Designing a minibinder for a plant eIF3a protein

The target was an eIF3a PCI domain-containing protein from Mesangiospermae.

Target sequence: MSSFVKPENALKRAEELINVGQKQDALQALHDIITSKRSRAWQKTLERIMFKYIELCVDMRRGRFAKDGLIQYRIVCQQVNVTSLEEVIKHFMHLSTEKAEQARSQAEALEEALDVDDLEADKRPEDLMLSYVSGEKGKDRSDRELVTPWFKFLWETYRTVLEILRNNSKLEALYAVISLLKTYREAFTVK

Starting binder: NRERRREFRRALEEAMKDIEELLKEFEESGDGDPEFLEDLREIRDILDEIYKDFERQEERERRRR

Predicted starting complex, target first:
């Protein structure tokens, strides 16, 4: 019975699983390779696995999986190919930022489409029970429900990247993270 | 090289100030999501550690020459 999957085959299988909508199985397959004792040496295929793995983690908002994978990849990359770690981290930051921006854009588009609903508090019929599932007022709650999970994930991403980079990173990588952090602080204003 | 380090210190100090202000706003309002506030506090603590390590490294380099 086969007990070890070669990294190239695991990547191919993960891509097939994603195509049929089985993202959790794909994530687990890649996670098993990344954490395997046989993946202790850096190789190009492992880098490709890390990129796909991070893409899955962001798409599914699995921040703990992303952190665990990056910790293992840092060990693999140290003193061999630190640039590869930094490129994977840049990708993680980019995707997380992109998801948050897409959520903000969708919320803004919805708000513009619902401008005629500025009287929604006065027009809220009993038939809007689906909006009540959110547990708050309709329009403002919808915008927050679209945006908040992705911005919370983005800030979790900042924390994770800072933990990975804090002691041994080039100033440029830390500066990039700190700059993005400042850009997005305004998303959480007090009313 | 020395200019880049100065820019980094300034950016780091500004980010630390921004995080403290954001935390204060949420704590005073009482509206913040507890999990989000915890992430902000951890970011604050990590930035503090980065700053201390950066200052220690800058002091060491001054003493070498």
């Amino acid at each position: 019975m086969s007990s070890f999957v070669k990294p190239e085959n695991a990547l191919k299988r993960a891509e097939e699983l994603i195509n049929v909508g089985q993202k959790q199985d794909a994530l687990q397959a890649l996670h098993d390779i990344i954490t395997s004792k046989r993946s202790r040496a850096w190789q190009k295929t492992l880098e490709r696995i890390m990129f796909k793995y991070i893409e899955l983690c962001v798409d599914m908002r699995r921040g703990r999986f992303a952190k665990d994978g990056l910790i293992q990849y840092r060990i693999v990359c140290q003193q061999v190919n630190v640039t590869s770690l930094e490129e994977v981290i840049k990708h993680f930051m980019h995707l997380s930022t992109e998801k948050a921006e897409q959520a903000r854009s969708q919320a803004e588009a919805l708000e513009e489409a619902l401008d005629v609903d500025d009287l929604e508090a006065d027009k809220r019929p009993e038939d809007l029970m689906l909006s009540y599932v959110s547990g708050e007022k309709g329009k403002d709650r919808s915008d927050r429900e679209l945006v908040t999970p992705w911005f919370k994930f983005l800030w979790e991403t900042y924390r994770t990247v800072l933990e990975i980079l804090r002691n041994n990173s080039k100033l440029e990588a830390l500066y990039a993270v700190i700059s993005l952090l400042k850009t997005y602080r305004e998303a959480f204003t007090v009313k | 090289n020395r200019e880049r380090r100065r820019e980094f210190r300034r950016a780091l100090e500004e980010a630390m100030k921004d995080i403290e202000e954001l935390l204060k706003e949420f704590e005073e309002s009482g509206d913040g999501d507890p999990e989000f506030l915890e992430d902000l506090r951890e970011i604050r603590d990590i930035l503090d550690e980065i700053y201390k390590d950066f200052e220690r490294q800058e002091e060491r380099e001054r003493r070498r020459r």

All structures and binding effects described here were computed, and none was measured in a laboratory.

The first candidate, F54M, scored below the starting design. Phe54, in the binder's second helix, had rested against the target's Leu171. With methionine there, the calculation could not place the binder reliably, so the new contacts were unknown. A flexible chain may have been a poor substitute for a broad, rigid ring.

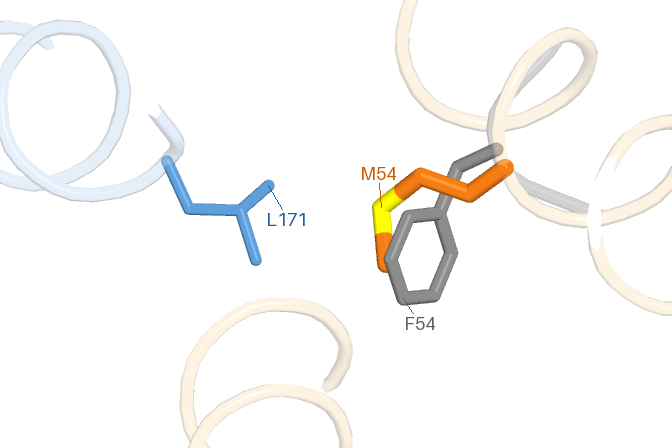
F54M beside target Leu171, with the variant laid onto the earlier pose, the old side chain in gray, the new one in orange and target residues in blue. These views use one predicted model apiece and draw its polar contacts as dashes; a bond that most other predictions lack is treated as absent in the text.

L47I was disfavored by the calculation. Leu47, also in the second helix, had touched the target's Leu162 and Ile178, and the variant's binding position was uncertain. Isoleucine is as large and greasy as leucine but branches closer to the backbone, which suggested that shape mattered here.

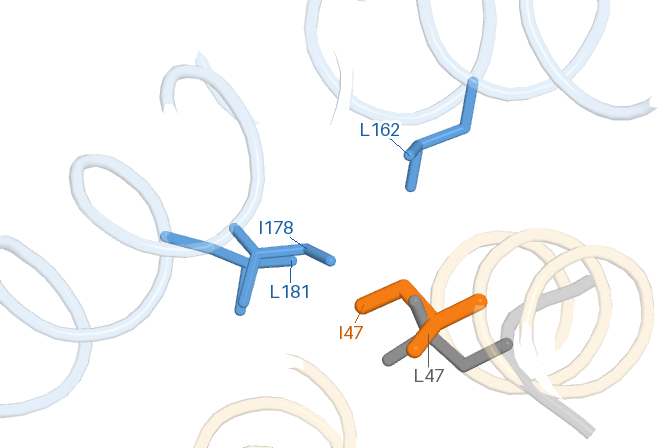
L47I laid onto the earlier pose, with target Leu162, Ile178 and Leu181.

With F36E, predicted affinity was much lower. The binder's Phe36, near the start of the second helix, had met the target's Trp155 and Phe188. No dependable complex emerged, but a charged carboxylate would be expected to cover those aromatic surfaces poorly.

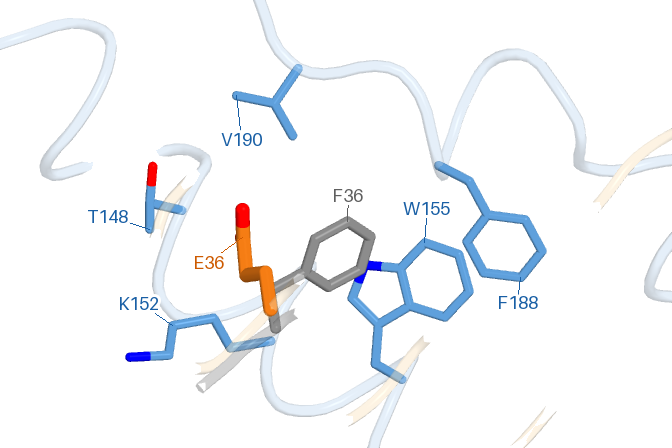
F36E near target Lys152, Trp155 and Phe188.

L12Y underperformed the starting design in silico. Leu12, in the binder's first helix, had made a nonpolar contact with the target's Ile178. Tyrosine brought a larger ring and a hydroxyl, perhaps more than the space could accept, though the variant's pose was too uncertain to show a clash.

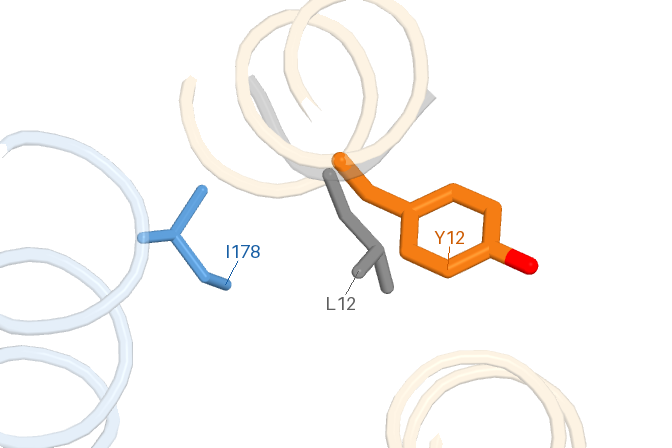
L12Y laid onto the earlier pose, with target Ile178.

L22Y was expected to reduce affinity. Leu22, further along the first helix, had only grazed the target's Trp155 and Arg185. A longer side chain could in principle close such a gap, but the model gave no trustworthy arrangement, and the contacts left the loss unexplained.

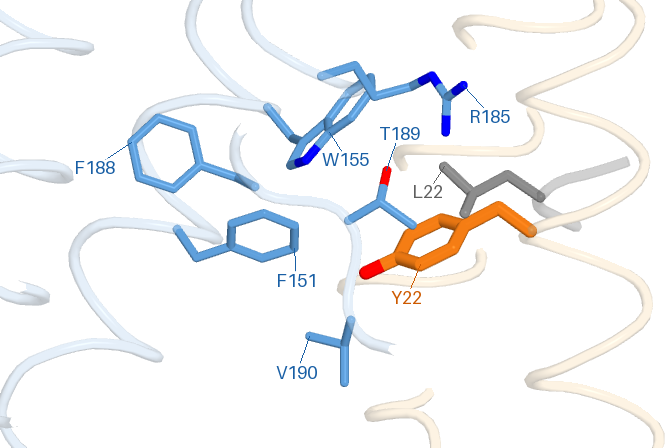
L22Y near target Trp155, Arg185 and Phe188.

F36M scored below the starting design, by less than F36E had. Its placement was also unreliable. Methionine kept the position nonpolar, which plausibly suited the target's Trp155 and Phe188 better than a charge did, but it lacked phenylalanine's flat face.

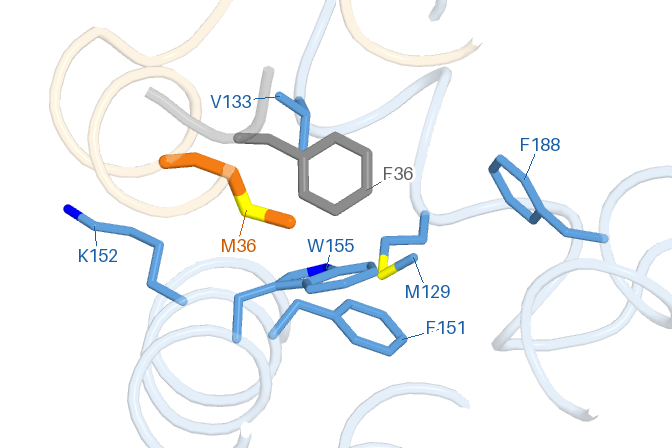
F36M near target Phe151, Trp155 and Phe188.

The calculation strongly disfavored L47V, and could not settle on how it bound. Valine has isoleucine's early branch and is a carbon smaller, so it may have fallen short of the target's Leu162 and Ile178. Together, the two swaps suggested that both reach and branching counted.

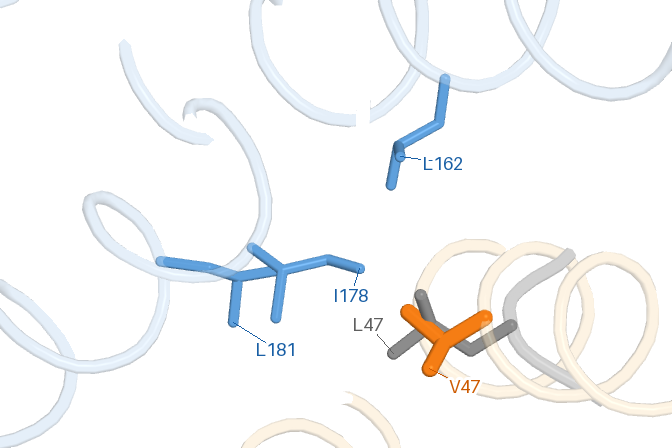
L47V laid onto the earlier pose, with target Leu162, Ile178 and Leu181.

I43E scored far below the starting design. Ile43, in the middle of the binder's second helix, had lain against the target's Trp155 and Arg159. Although glutamate can pair with arginine, no credible pose appeared. The position probably needed hydrocarbon against the tryptophan ring and the arginine's stem, where burying a charge would be costly.

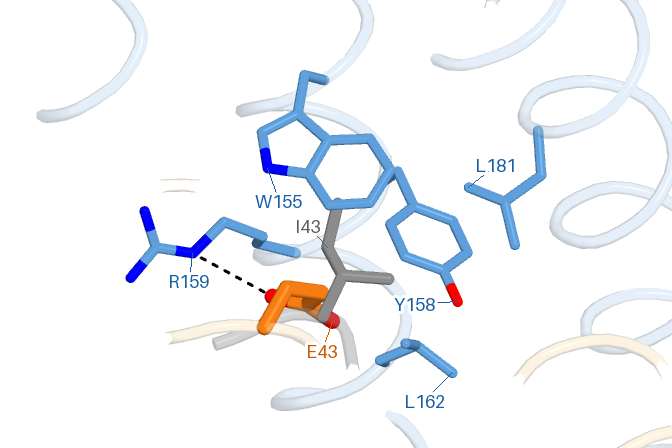
I43E among target Trp155, Tyr158, Arg159 and Leu162.

Predicted affinity was also much lower for I46R. One helical turn along, the binder's Ile46 had contacted the target's Leu162 and Glu163. Arginine offered a charge opposite to that glutamate, but the target's Arg159 and Arg166 were nearby too. With the pose unresolved, repulsion and the loss of a compact nonpolar fit were both possible causes.

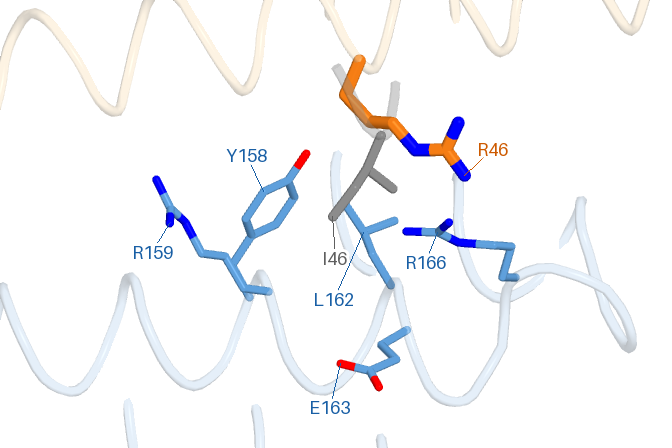
I46R near target Arg159, Leu162, Glu163 and Arg166.

L47K underperformed by a wide margin in silico, again without a reliable complex. Lysine has enough length, but it would bring a charge toward the target's nonpolar Leu162 and Ile178. Leucine remained ahead of every replacement tried at this position, and the starting design was still the running best.

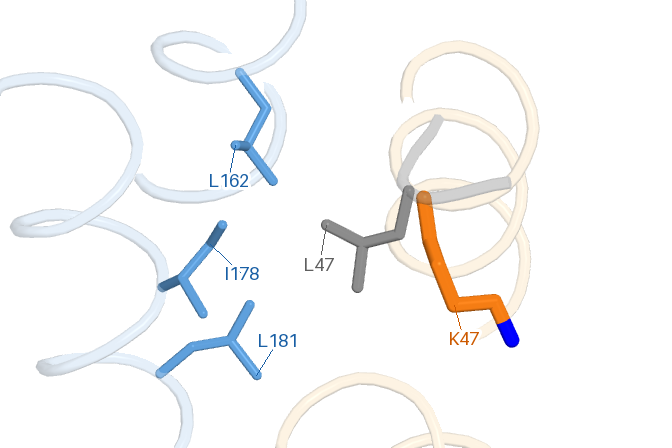
L47K laid onto the earlier pose, with target Leu162, Ile178 and Leu181.

D18P scored far above the starting design and became the running best. Asp18, in the binder's first helix, had leaned on the target's Arg185 and formed a salt bridge with it. Pro18 instead sat against the target's Tyr184 and made a backbone hydrogen bond to it, and the binder shifted as a whole. Binder residues Arg4, Asp39 and Leu47 gained packing against target Tyr175, Arg159 and Leu181, respectively. Meanwhile, binder Phe8 left target Leu171, Ala11 left Tyr175, and Ile19 left Trp155.

Proline usually disrupts a helix because its ring restricts the backbone and removes a hydrogen-bond donor. Here that constraint may have helped seat the binder differently, so the predicted gain could not be assigned to the tyrosine contact alone.

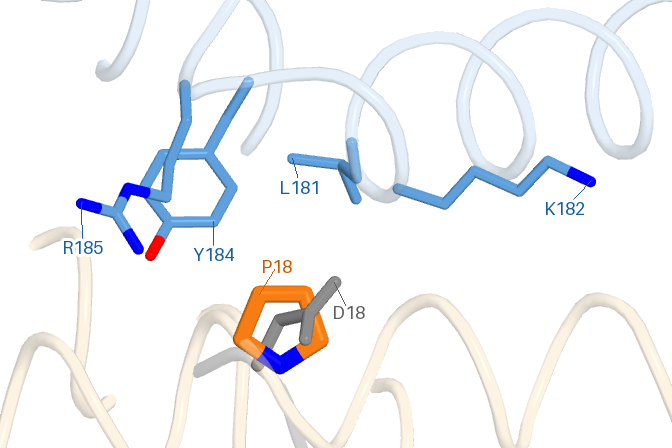
D18P with target Leu181, Lys182, Tyr184 and Arg185.

L40Q, made on the D18P design, was expected to reduce affinity sharply. Gln40, in the second helix, still touched the target's Trp155, as Leu40 had. However, binder Ala15, Asp39 and Ile43 lost packing against target Lys182, Arg159 and Leu162, respectively. A polar amide was probably a poorer partner for the ring, and it seemed to loosen the wider interface.

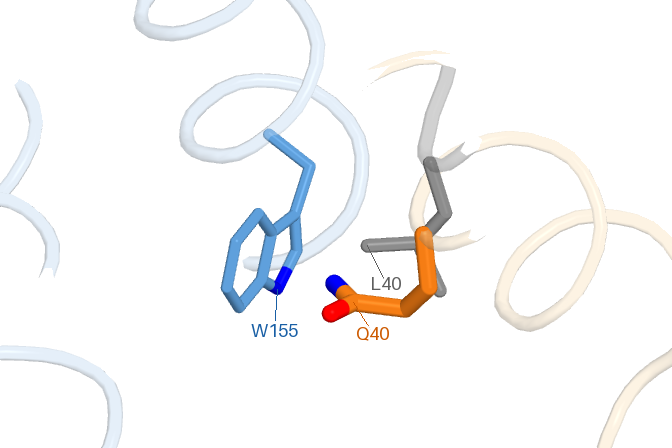
L40Q beside target Trp155.

F36W scored below the running best. The binder's Phe36 now contacted only the target's Trp155, and the larger ring kept that contact. Binder Ile19 and Leu22 also reached that tryptophan, and Leu22 met target Arg185, but Ile19 lost target Leu181 and Asp39 lost its packing against target Arg159. The extra bulk apparently rearranged the fit without improving it. Phenylalanine had now fared better than charged, flexible and larger alternatives.

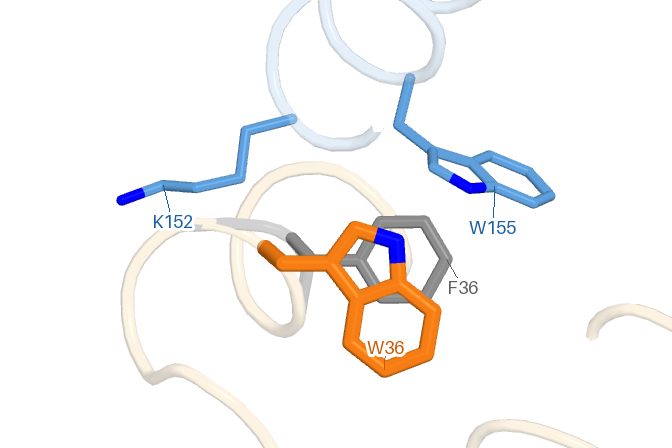
F36W with target Lys152 and Trp155.

For E49K, predicted affinity was far lower than for the running best. Glu49, in the binder's second helix, had formed a salt bridge with the target's Arg166. The variant could not be positioned with confidence, but reversing the charge would be expected to turn that attraction into repulsion.

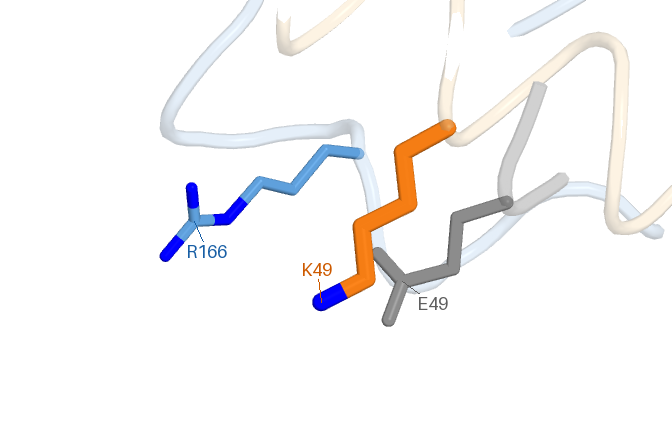
E49K beside target Arg166.

I46L was strongly disfavored by the calculation. In the running best, the binder's Ile46 touched the target's Leu162, Glu163 and Arg166. Leucine kept Leu162 and Glu163 but missed Arg166, and at the far end the binder's Arg4 came away from target Tyr175. These changes seemed small for so large a drop. Taken with I46R, the result suggested that isoleucine's particular shape mattered.

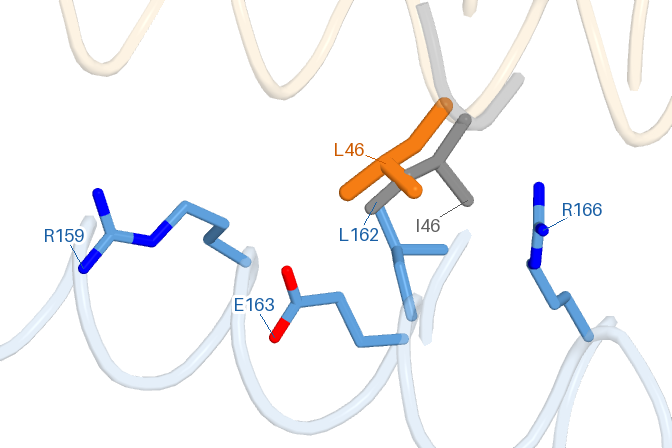
I46L with target Arg159, Leu162, Glu163 and Arg166.

R4H underperformed the running best in silico. Arg4, near the beginning of the first helix, had formed a salt bridge with the target's Glu172 and lain against its Tyr175. Histidine, shorter and mostly neutral, made no lasting contact with the target. Binder Ile19 regained target Trp155, but that evidently did not make up for the lost reach and charge.

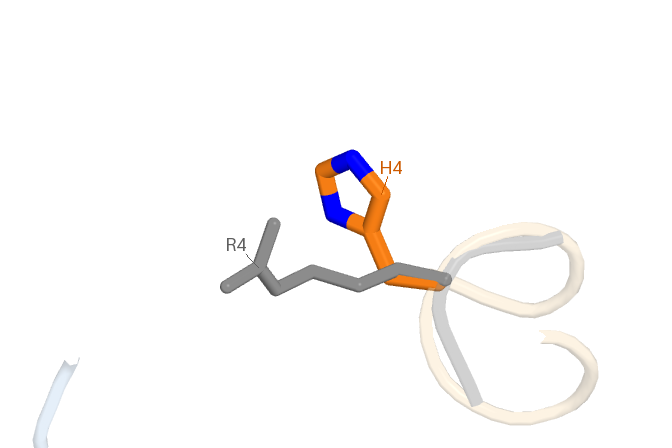
R4H, with the old binder laid onto the new pose and no target residue close enough to be drawn.

I50M scored far below the running best. Ile50, in the binder's second helix, had been in contact with the target's Arg166 and Leu174. Methionine is similarly nonpolar but longer and more mobile, and may have filled that space less snugly. The modelled complex was too doubtful to confirm this.

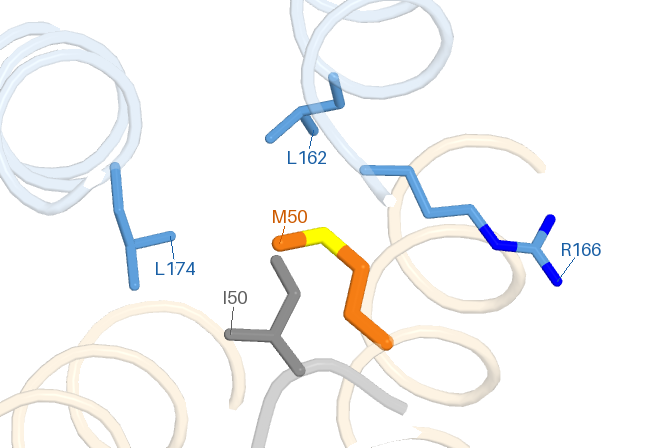
I50M near target Leu162, Arg166 and Leu174.

F8R was expected to enhance affinity, and it became the running best. Phe8, in the binder's first helix, had nestled against the target's Leu174, Tyr175 and Ile178. Arg8 kept the Tyr175 contact and formed a salt bridge with the target's Glu172, joining binder Arg4 there. Binder Ile19 returned to target Trp155 and left Leu181, while binder Arg4 and Ile50 lost their packing against target Tyr175 and Arg166, respectively. Arginine probably suited this edge of the site because it could lie along the tyrosine while presenting its charge to the glutamate.

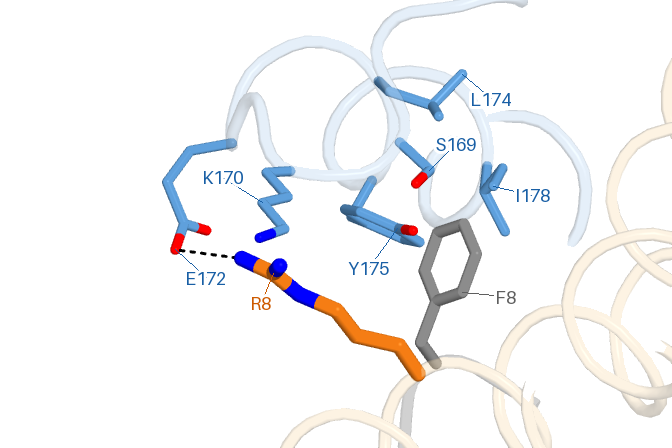
F8R with target Glu172, Leu174, Tyr175 and Ile178.

The best design overall was D18P+F8R, which scored far above the start and had a confidently predicted interface. In that model, Pro18 rested against the target's Arg185, and its earlier Tyr184 contacts were no longer seen.

Final binder: NRERRRERRRALEEAMKPIEELLKEFEESGDGDPEFLEDLREIRDILDEIYKDFERQEERERRRR

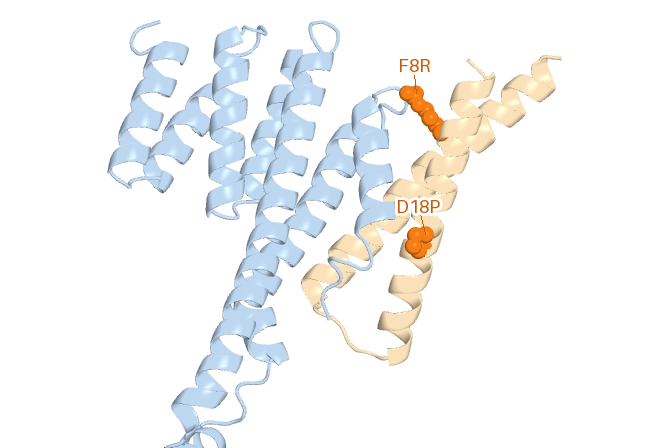
The whole final complex, with the target in pale blue, the binder in pale orange and the side chains that differ from the start as orange spheres.

For this target, the predictions favored a closely fitted nonpolar face on the binder's second helix. Phe36 and Leu40 covered target Trp155, and Ile43 spanned target Trp155, Tyr158, Arg159 and Leu162. Ile46 and Leu47 shared target Leu162, with Leu47 also reaching Ile178, while Ile50 and Phe54 met target Leu174 and Tyr175. From the first helix, Leu12 added contact with target Ile178, and proline was preferred to aspartate at position 18.

Around that core, the predictions favored complementary charges: arginines at binder positions 4 and 8 for target Glu172, and glutamate at 49 for target Arg166. Other acidic binder residues paired with target Lys152, Arg159 and Lys182, though swaps did not test them. The calculations argued against charged or polar side chains in the core, larger rings at binder positions 12, 22 and 36, and a positive charge at 49. They also disfavored seemingly mild exchanges, including trading leucine and isoleucine at 46 and 47 or putting methionine at 36, 50 or 54.